The target is actin-related protein 2/3 complex subunit 5 from Saccharomyces cerevisiae.

Target sequence: MEADWRRIDIDAFDPESGRLTAADLVPPYETTVTLQELQPRMNQLRSLATSGDSLGAVQLLTTDPPYSADAPTKEQYFKSVLEALTQVRQADIGNVIKNLSDSQRDVLVKYLYKGMSVPQGQKQGGVLLAWLERITQVSGVTPIVHYISDRRTV

Starting minibinder sequence: MSPAERRAVRAILRQIIRELTKIVNFLRGEVAQFRREGETKKARFAAIILGFLEAHLRMVKFELRLV

Predicted starting complex, target first:
Amino acid sequence: MEADWRRIDIDAFDPESGRLTAADLVPPYETTVTLQELQPRMNQLRSLATSGDSLGAVQLLTTDPPYSADAPTKEQYFKSVLEALTQVRQADIGNVIKNLSDSQRDVLVKYLYKGMSVPQGQKQGGVLLAWLERITQVSGVTPIVHYISDRRTV
Amino acid sequence: MSPAERRAVRAILRQIIRELTKIVNFLRGEVAQFRREGETKKARFAAIILGFLEAHLRMVKFELRLV
Repeated sequence: MEADWRRIDIDAFDPESGRLTAADLVPPYETTVTLQELQPRMNQLRSLATSGDSLGAVQLLTTDPPYSADAPTKEQYFKSVLEALTQVRQADIGNVIKNLSDSQRDVLVKYLYKGMSVPQGQKQGGVLLAWLERITQVSGVTPIVHYISDRRTV
Repeated sequence: MSPAERRAVRAILRQIIRELTKIVNFLRGEVAQFRREGETKKARFAAIILGFLEAHLRMVKFELRLV
């Protein structure tokens, strides 16, 4: 057999795998969500977090994330998300995650990885990793695999 | 694929690579720190996550070469 081991290692040549195209990577028609439109949600998120409604806060921040916002708006909203996540008691993280839908857990993973990519989130690295560990204890690796395949950004 | 579409796809892939590289660098530091602190379980978990992200980063870099 003359097959080259490099060709065997290249998943991009698997005819049954989904190939990425420009359409798959180009966002749909831009409907830009403004910071002004997000402000009531950010206010509600802060209220839920500070009142101790940890499940309500995390359900809110994992619902309809602003995929279509510009980068400055995403960054400002992320600061509110990170604040809420850091206010959840460590003992409560497991229960919060168990009460999230699969799609909400997928959004949560996006925010955890975003936090690991920016300085303000990296300062909270222990909190981010605690959340991620509990997600894997509840759901296994499935949400991590979904992160790899879902190119929408928060 | 048009030249404009190709440029857009390459730009998106480069952005993903930049972001994943920052996460990978952060996690490498966390794994080393947990090991120094004797936090064996935390180090092991962080290393597993790092492995997934390193594989993902390699895949995105390969995709960029094909576009």

All structures and binding outcomes here are computational predictions, and none has been measured.

## Design 1: K22L, H56W, V60Q

In the starting binder, K22 rests against target S117, H56 meets target I148, and V60 grazes target R151. With K22L, H56W and V60Q, the modelled interface deteriorates sharply. The new residues keep those partners and W56 adds target A12, but the binder shifts and its E63 loses a salt bridge to target R151. The bulky tryptophan may force this movement, though its effect is not isolated.

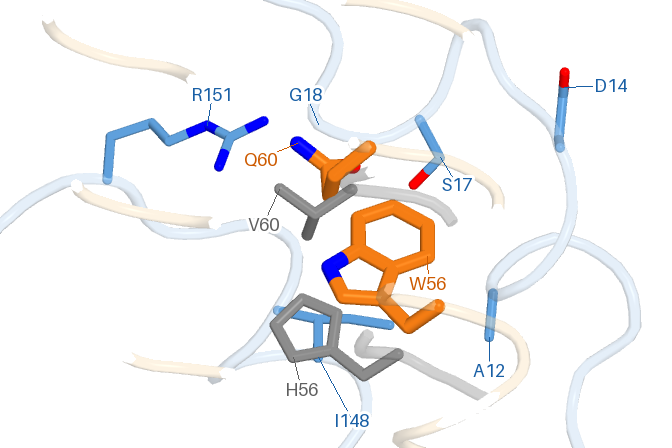
H56W and V60Q near target A12, I148 and R151, with old side chains in gray, new ones in orange and target residues in blue. Dashes in these pictures mark polar contacts in a single prediction; the text follows the consensus of the predictions, so the two can differ.

## Design 2: F26Q, F52H, L53F

F26Q replaces a ring lying against target M116, Q122 and G125. F52H changes a contact with target V141 and I144, and L53F one with target Y113. The design scores far below the parent sequence, which is still the starting binder. No reliable binding arrangement emerges, so the loss of hydrophobic packing at position 26 is only a possible cause.

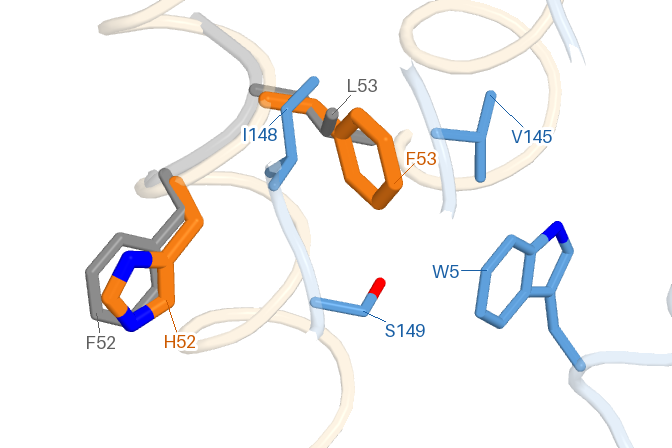
L53F and F52H near target W5, V145 and I148, with the old binder laid onto the new pose.

## Design 3: I16N, L27F, F62I, E63Y

I16N and E63Y alter the residues that pack against and pair with target R151. L27F changes a marginal contact with target M116 and L129, and F62I a residue without a consistent partner. The calculation strongly disfavors this set and cannot place the binder with confidence. Disturbing the surroundings of target R151 plausibly contributes.

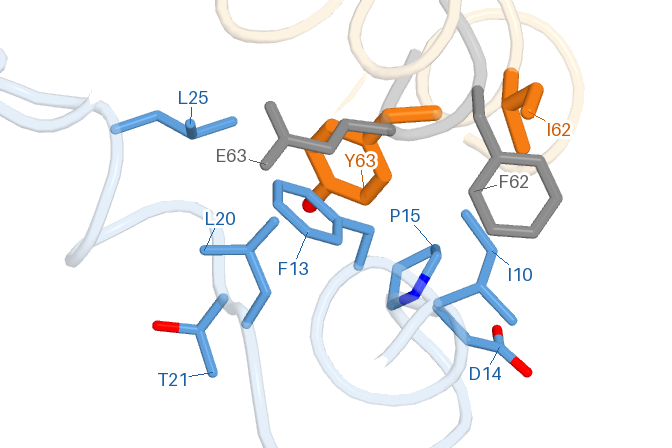
E63Y and F62I with target I10, F13, P15 and L20.

## Design 4: F34Y, I48M, L66A

F34Y adds a hydroxyl to a ring touching target L129, while I48M and L66A change residues with no lasting hold on the target. The modelled interface improves slightly, and all three replacements enter the parent sequence. Y34 stays against target L129, M48 remains unengaged, and A66 brushes target R19. These contacts offer no clear explanation for the gain.

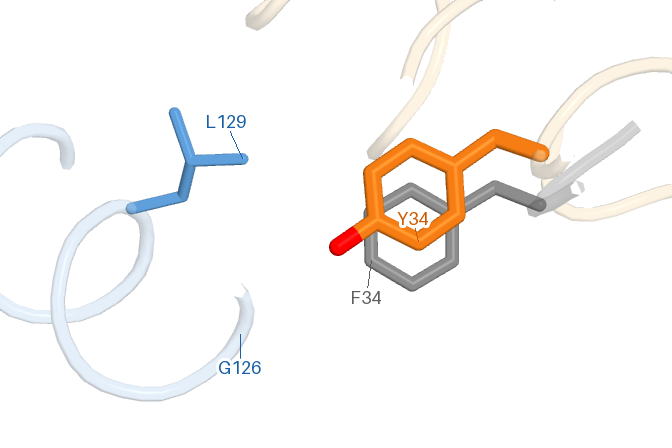
F34Y beside target G126 and L129.

## Design 5: E5F, E19W, L53D

In the parent sequence, E5 has no regular partner, E19 skims target S117, and L53 leans on target Y113. Combining E5F, E19W and L53D leaves the result about level, so none is kept. In a shifted pose, F5 meets target W5, W19 reaches target P15 and T153, and D53 hydrogen-bonds to target Y113. Losses elsewhere, including the salt bridge from binder E63, may cancel these gains.

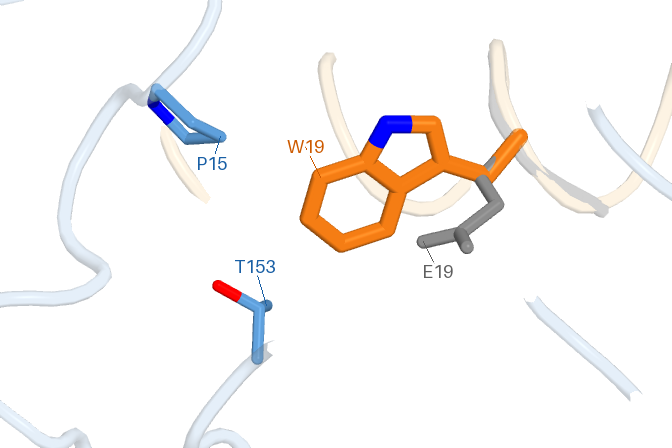
E19W with target P15 and T153, the old binder superimposed on the new pose.

## Design 6: K22N, I23W, F52Y, F62V

K22N and I23W change neighbors of target S117, with I23 also touching target Y113 and M116. F52Y modifies the ring against target V141, and F62V removes one just within reach of target R19. This design scores below the parent sequence. N22 hydrogen-bonds to the backbone of target S117, W23 reaches target L132, and Y52 adds target I144. However, the binder moves and loses packing from Y34 and V49's predecessor, I49, perhaps because tryptophan is too large for position 23.

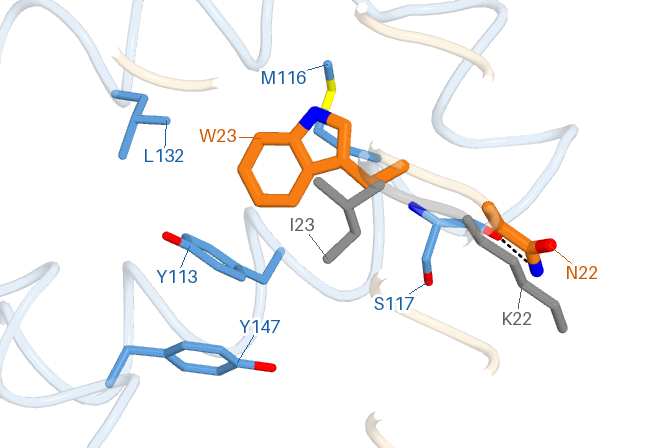
I23W and K22N among target Y113, M116, S117 and L132.

## Design 7: E19D, I49V, F52H, A66N

I49V shortens a side chain touching target Y113, L132 and I144, and F52H changes the ring at target V141. E19D and A66N alter faint contacts with target S117 and R19, respectively. The calculation shows no clear preference, and the parent sequence stays. The pose shifts, with H52 hydrogen-bonding to the backbone of target W5 and R6, V49 exchanging target I144 for W5, and N66 meeting target L20. The new arrangement seems to be an even trade.

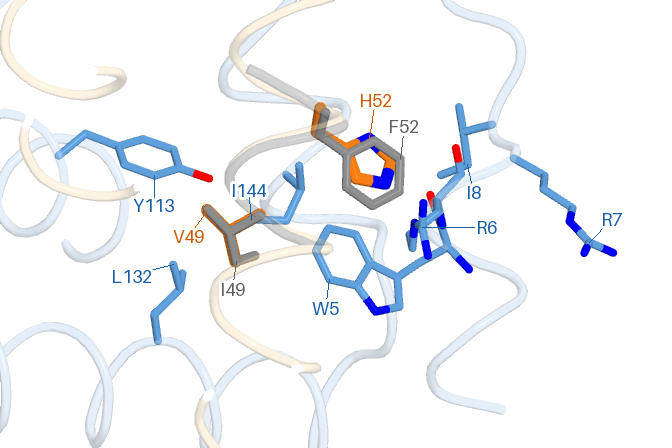
F52H and I49V with target W5, R6, Y113, L132 and I144.

## Design 8: F52H

F52H now appears alone, replacing the phenylalanine that contacts target V141. It scores slightly above the parent sequence and is carried forward. H52 settles against target I144 instead. A smaller, more polar ring may fit this spot a little more comfortably, although the margin is narrow.

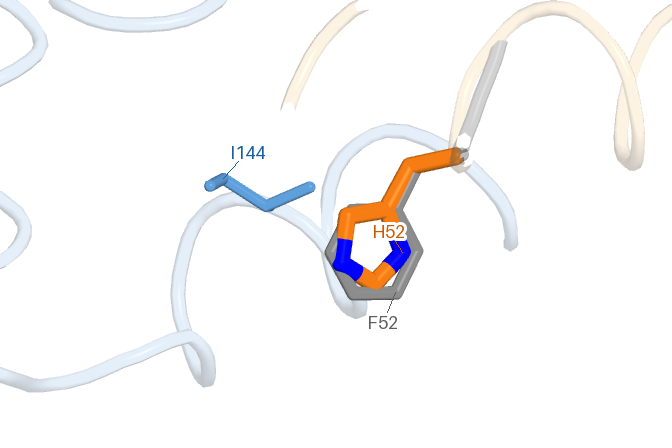
F52H beside target I144, with the old binder overlaid on the new pose.

## Design 9: E63Y

Binder E63 forms a salt bridge with target R151, and E63Y substitutes a neutral aromatic ring. The modelled interface deteriorates greatly. Y63 lies against target I8, I10 and F13 in an altered pose, while binder L13, L27 and F45 each lose packing. The charge pair probably helps position the binder in a way that the new hydrophobic contacts cannot.

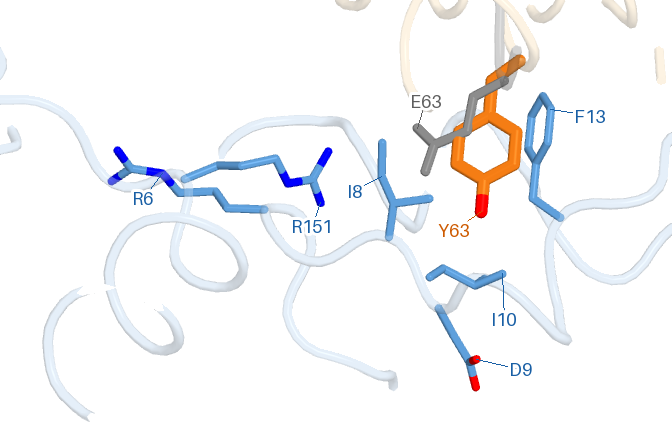
E63Y with target I8, I10, F13 and R151.

## Design 10: H52W

H52W enlarges the ring that sits against target I144. The replacement is disfavored by the calculation. W52 spreads across target W5, I8, Y113, I144, Y147 and I148, yet binder L27, F45 and I49 lose contacts, and binder R6 comes near the similarly charged target R19. The large indole appears to gain its contacts at the expense of the surrounding fit.

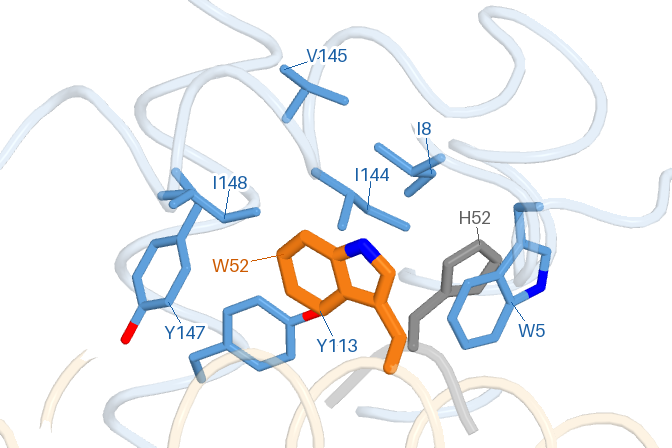
H52W amid target W5, I8, Y113, I144, Y147 and I148.

## Design 11: E30K

E30K reverses the charge of a residue lying along target L129. The modelled interface is essentially as good as before, and E30 stays. K30 touches the same leucine, which suggests that this contact relies on the aliphatic stretch that glutamate and lysine share.

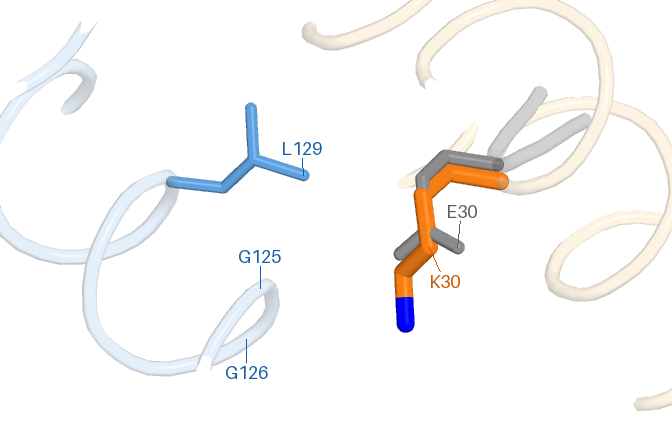
E30K near target G125, G126 and L129.

## Design 12: E30K, H52F

Here E30K, at target L129, is paired with H52F, which restores phenylalanine where histidine meets target I144. The pair scores about level with the parent sequence and is not adopted. K30 keeps its partner, and F52 contacts target V141 and I144. Any advantage of histidine over phenylalanine therefore looks small.

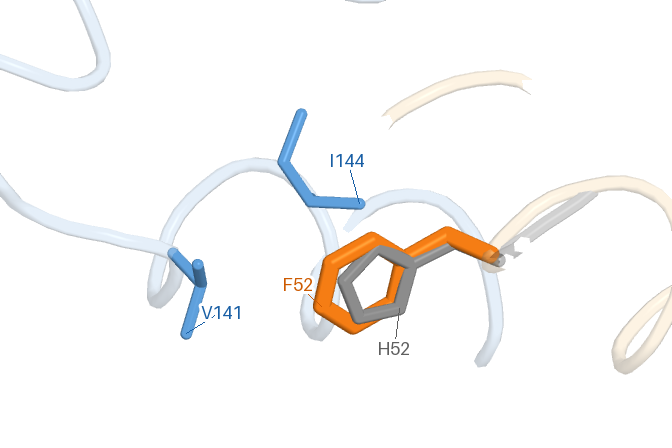
H52F against target V141 and I144.

## Design 13: I16E, E19P, K22N, F62R

I16E puts an acid where isoleucine touches target R151, and K22N shortens the residue against target S117. E19P changes a glancing contact with target K114 and S117, and F62R a residue lacking a stable partner. The calculation slightly favors the set, which becomes the parent sequence.

E16 keeps the packing and adds a salt bridge to target R151, while N22 hydrogen-bonds to the backbone of target S117. P19 only skims target S117, as R62 does target E16. The new polar bonds are a plausible source of the gain, but no replacement can be credited individually.

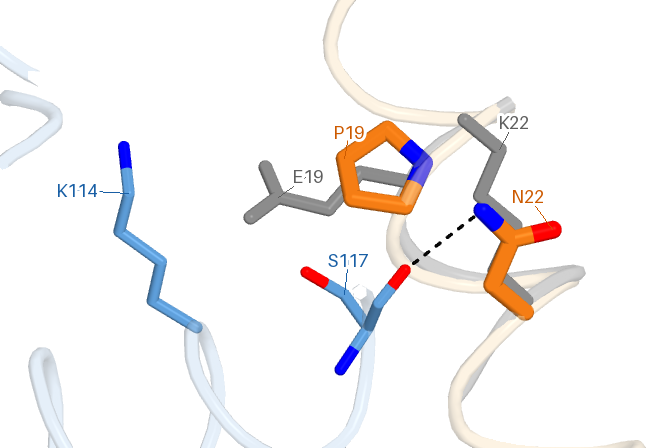
K22N and E19P near target K114 and S117.

## Design 14: I49V, H52R

I49V trims the side chain against target Y113, L132 and I144, while H52R replaces another neighbor of target I144. The outcome is about unchanged, so neither is retained. V49 keeps target Y113 and L132, and R52 turns to target V141. Arginine's flexible aliphatic stem may provide adequate packing in place of a ring.

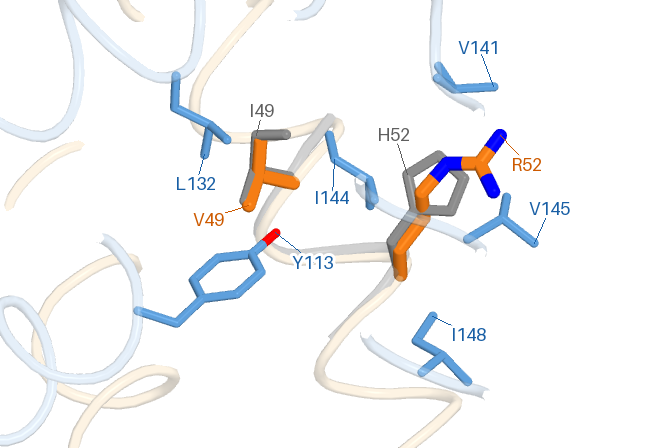
I49V and H52R with target Y113, L132, V141 and I144.

## Design 15: I49V, L53S

The same I49V replacement now accompanies L53S, which shrinks a leucine resting on target Y113. The modelled interface improves, and both join the parent sequence. V49 retains only target L132, and S53 scarcely reaches target Y113. Elsewhere, binder L27, M48 and H56 gain contacts with target M116, I144 and Y147, respectively, while Y34 leaves target L129.

Smaller side chains may let the surrounding helical surface settle more closely. Since earlier combinations containing I49V make little difference, L53S or the pairing seems important, although L53S is never tested alone.

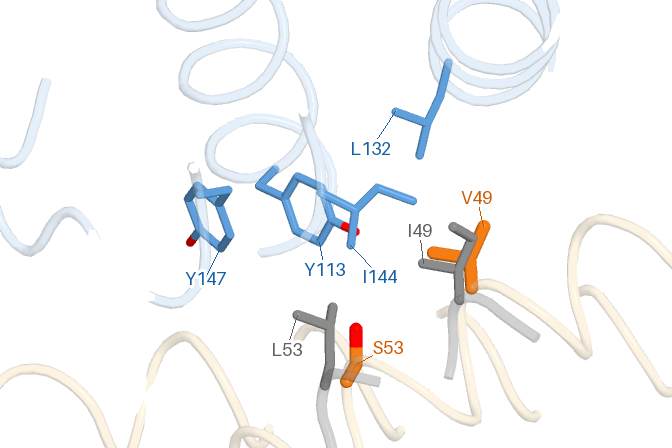
I49V and L53S with target Y113, L132, I144 and Y147.

## Design 16: V9T, F26I, E63D

V9T adds polarity against target T21 and L25, and F26I removes the ring spanning target M116, Q122 and G125. E63D shortens the acid that touches target F13 and pairs with target R151. Together they score below the parent sequence. T9 gains a hydrogen bond to the backbone of target A22 but loses target L25. I26 reaches only target G121 and Q122, and D63 keeps the salt bridge without touching target F13. Reduced hydrophobic packing is a likely common cost.

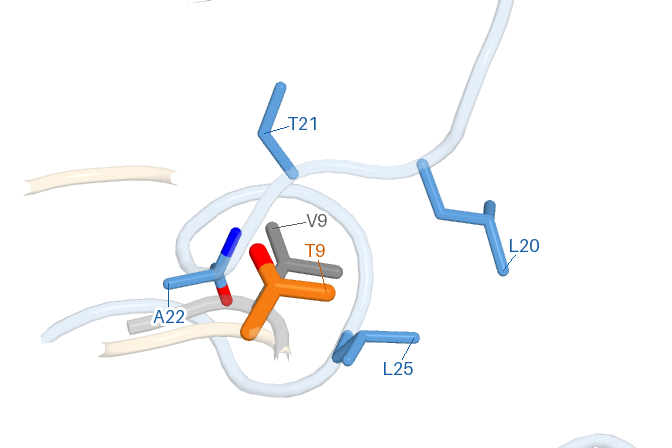
V9T near target L20, T21, A22 and L25.

## Design 17: M48Y

M48Y exchanges a flexible side chain on target I144 for an aromatic one. The calculation rates the two about equally, and methionine remains. Y48 makes only light contact with target T136, V141 and I144. New contacts from binder E5 and A66 may compensate for the looser fit.

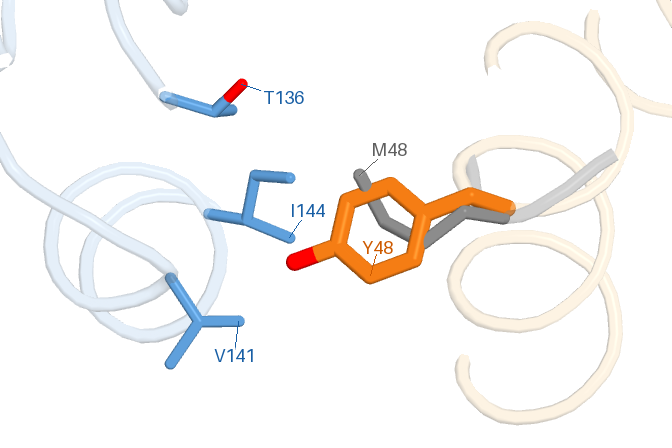
M48Y beside target T136, V141 and I144.

## Design 18: A66N

A66N places an amide near the binder's C-terminus, where alanine just brushes target P15. The design scores much like the parent sequence and is not carried forward. N66 hydrogen-bonds to the backbone of target A12 and lies against target F13. A hydrogen bond here may only repay the cost of separating its partners from water.

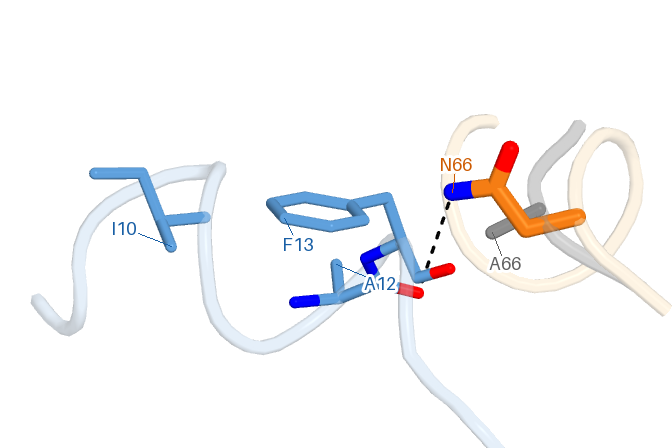
A66N with target I10, A12 and F13.

## What the predictions favor

Design 15 is the best overall, with a confidently modelled interface that scores far above the start. It carries I16E, E19P, K22N, F34Y, I48M, I49V, F52H, L53S, F62R and L66A.

Final sequence: MSPAERRAVRAILRQEIRPLTNIVNFLRGEVAQYRREGETKKARFAAMVLGHSEAHLRMVKRELRAV

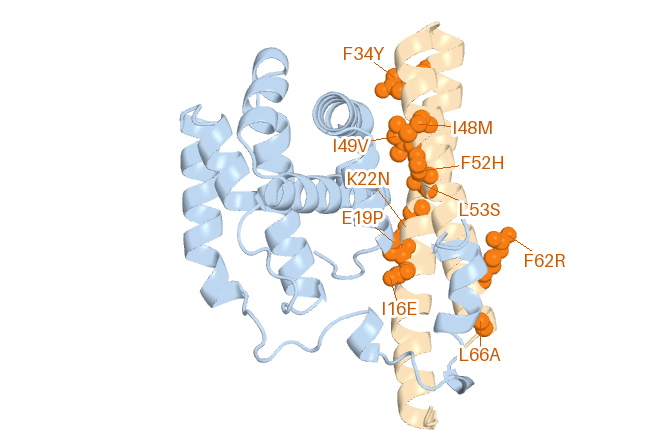
The whole final complex, with the target in pale blue, the binder in pale orange and side chains that differ from the start as orange spheres.

The predictions favor a largely hydrophobic contact surface across both binder helices. On the first, aliphatic V9, I12 and L13 gather around target L25, while I23, aromatic F26 and L27 cover target M116. On the second, F45 and V49 meet target L132, M48 and H52 meet target I144, and H56 lies against target Y147 and I148. Small side chains are favored together at positions 49 and 53, and position 52 accepts histidine or, nearly as well, phenylalanine.

The favored polar groups are acids at binder positions 16 and 63, facing target R151, and an amide at 22 for the backbone of target S117. Of these, only position 63 is tested alone. Position 30 tolerates either charge.

The calculations argue against trading the acid at 63 for tyrosine or placing tryptophan at 52. Combined replacements also caution against tryptophan at 23 or 56 and against losing the ring at 26. For this target, extra contacts at a single position bring no predicted benefit when they disrupt the charge pairing with target R151.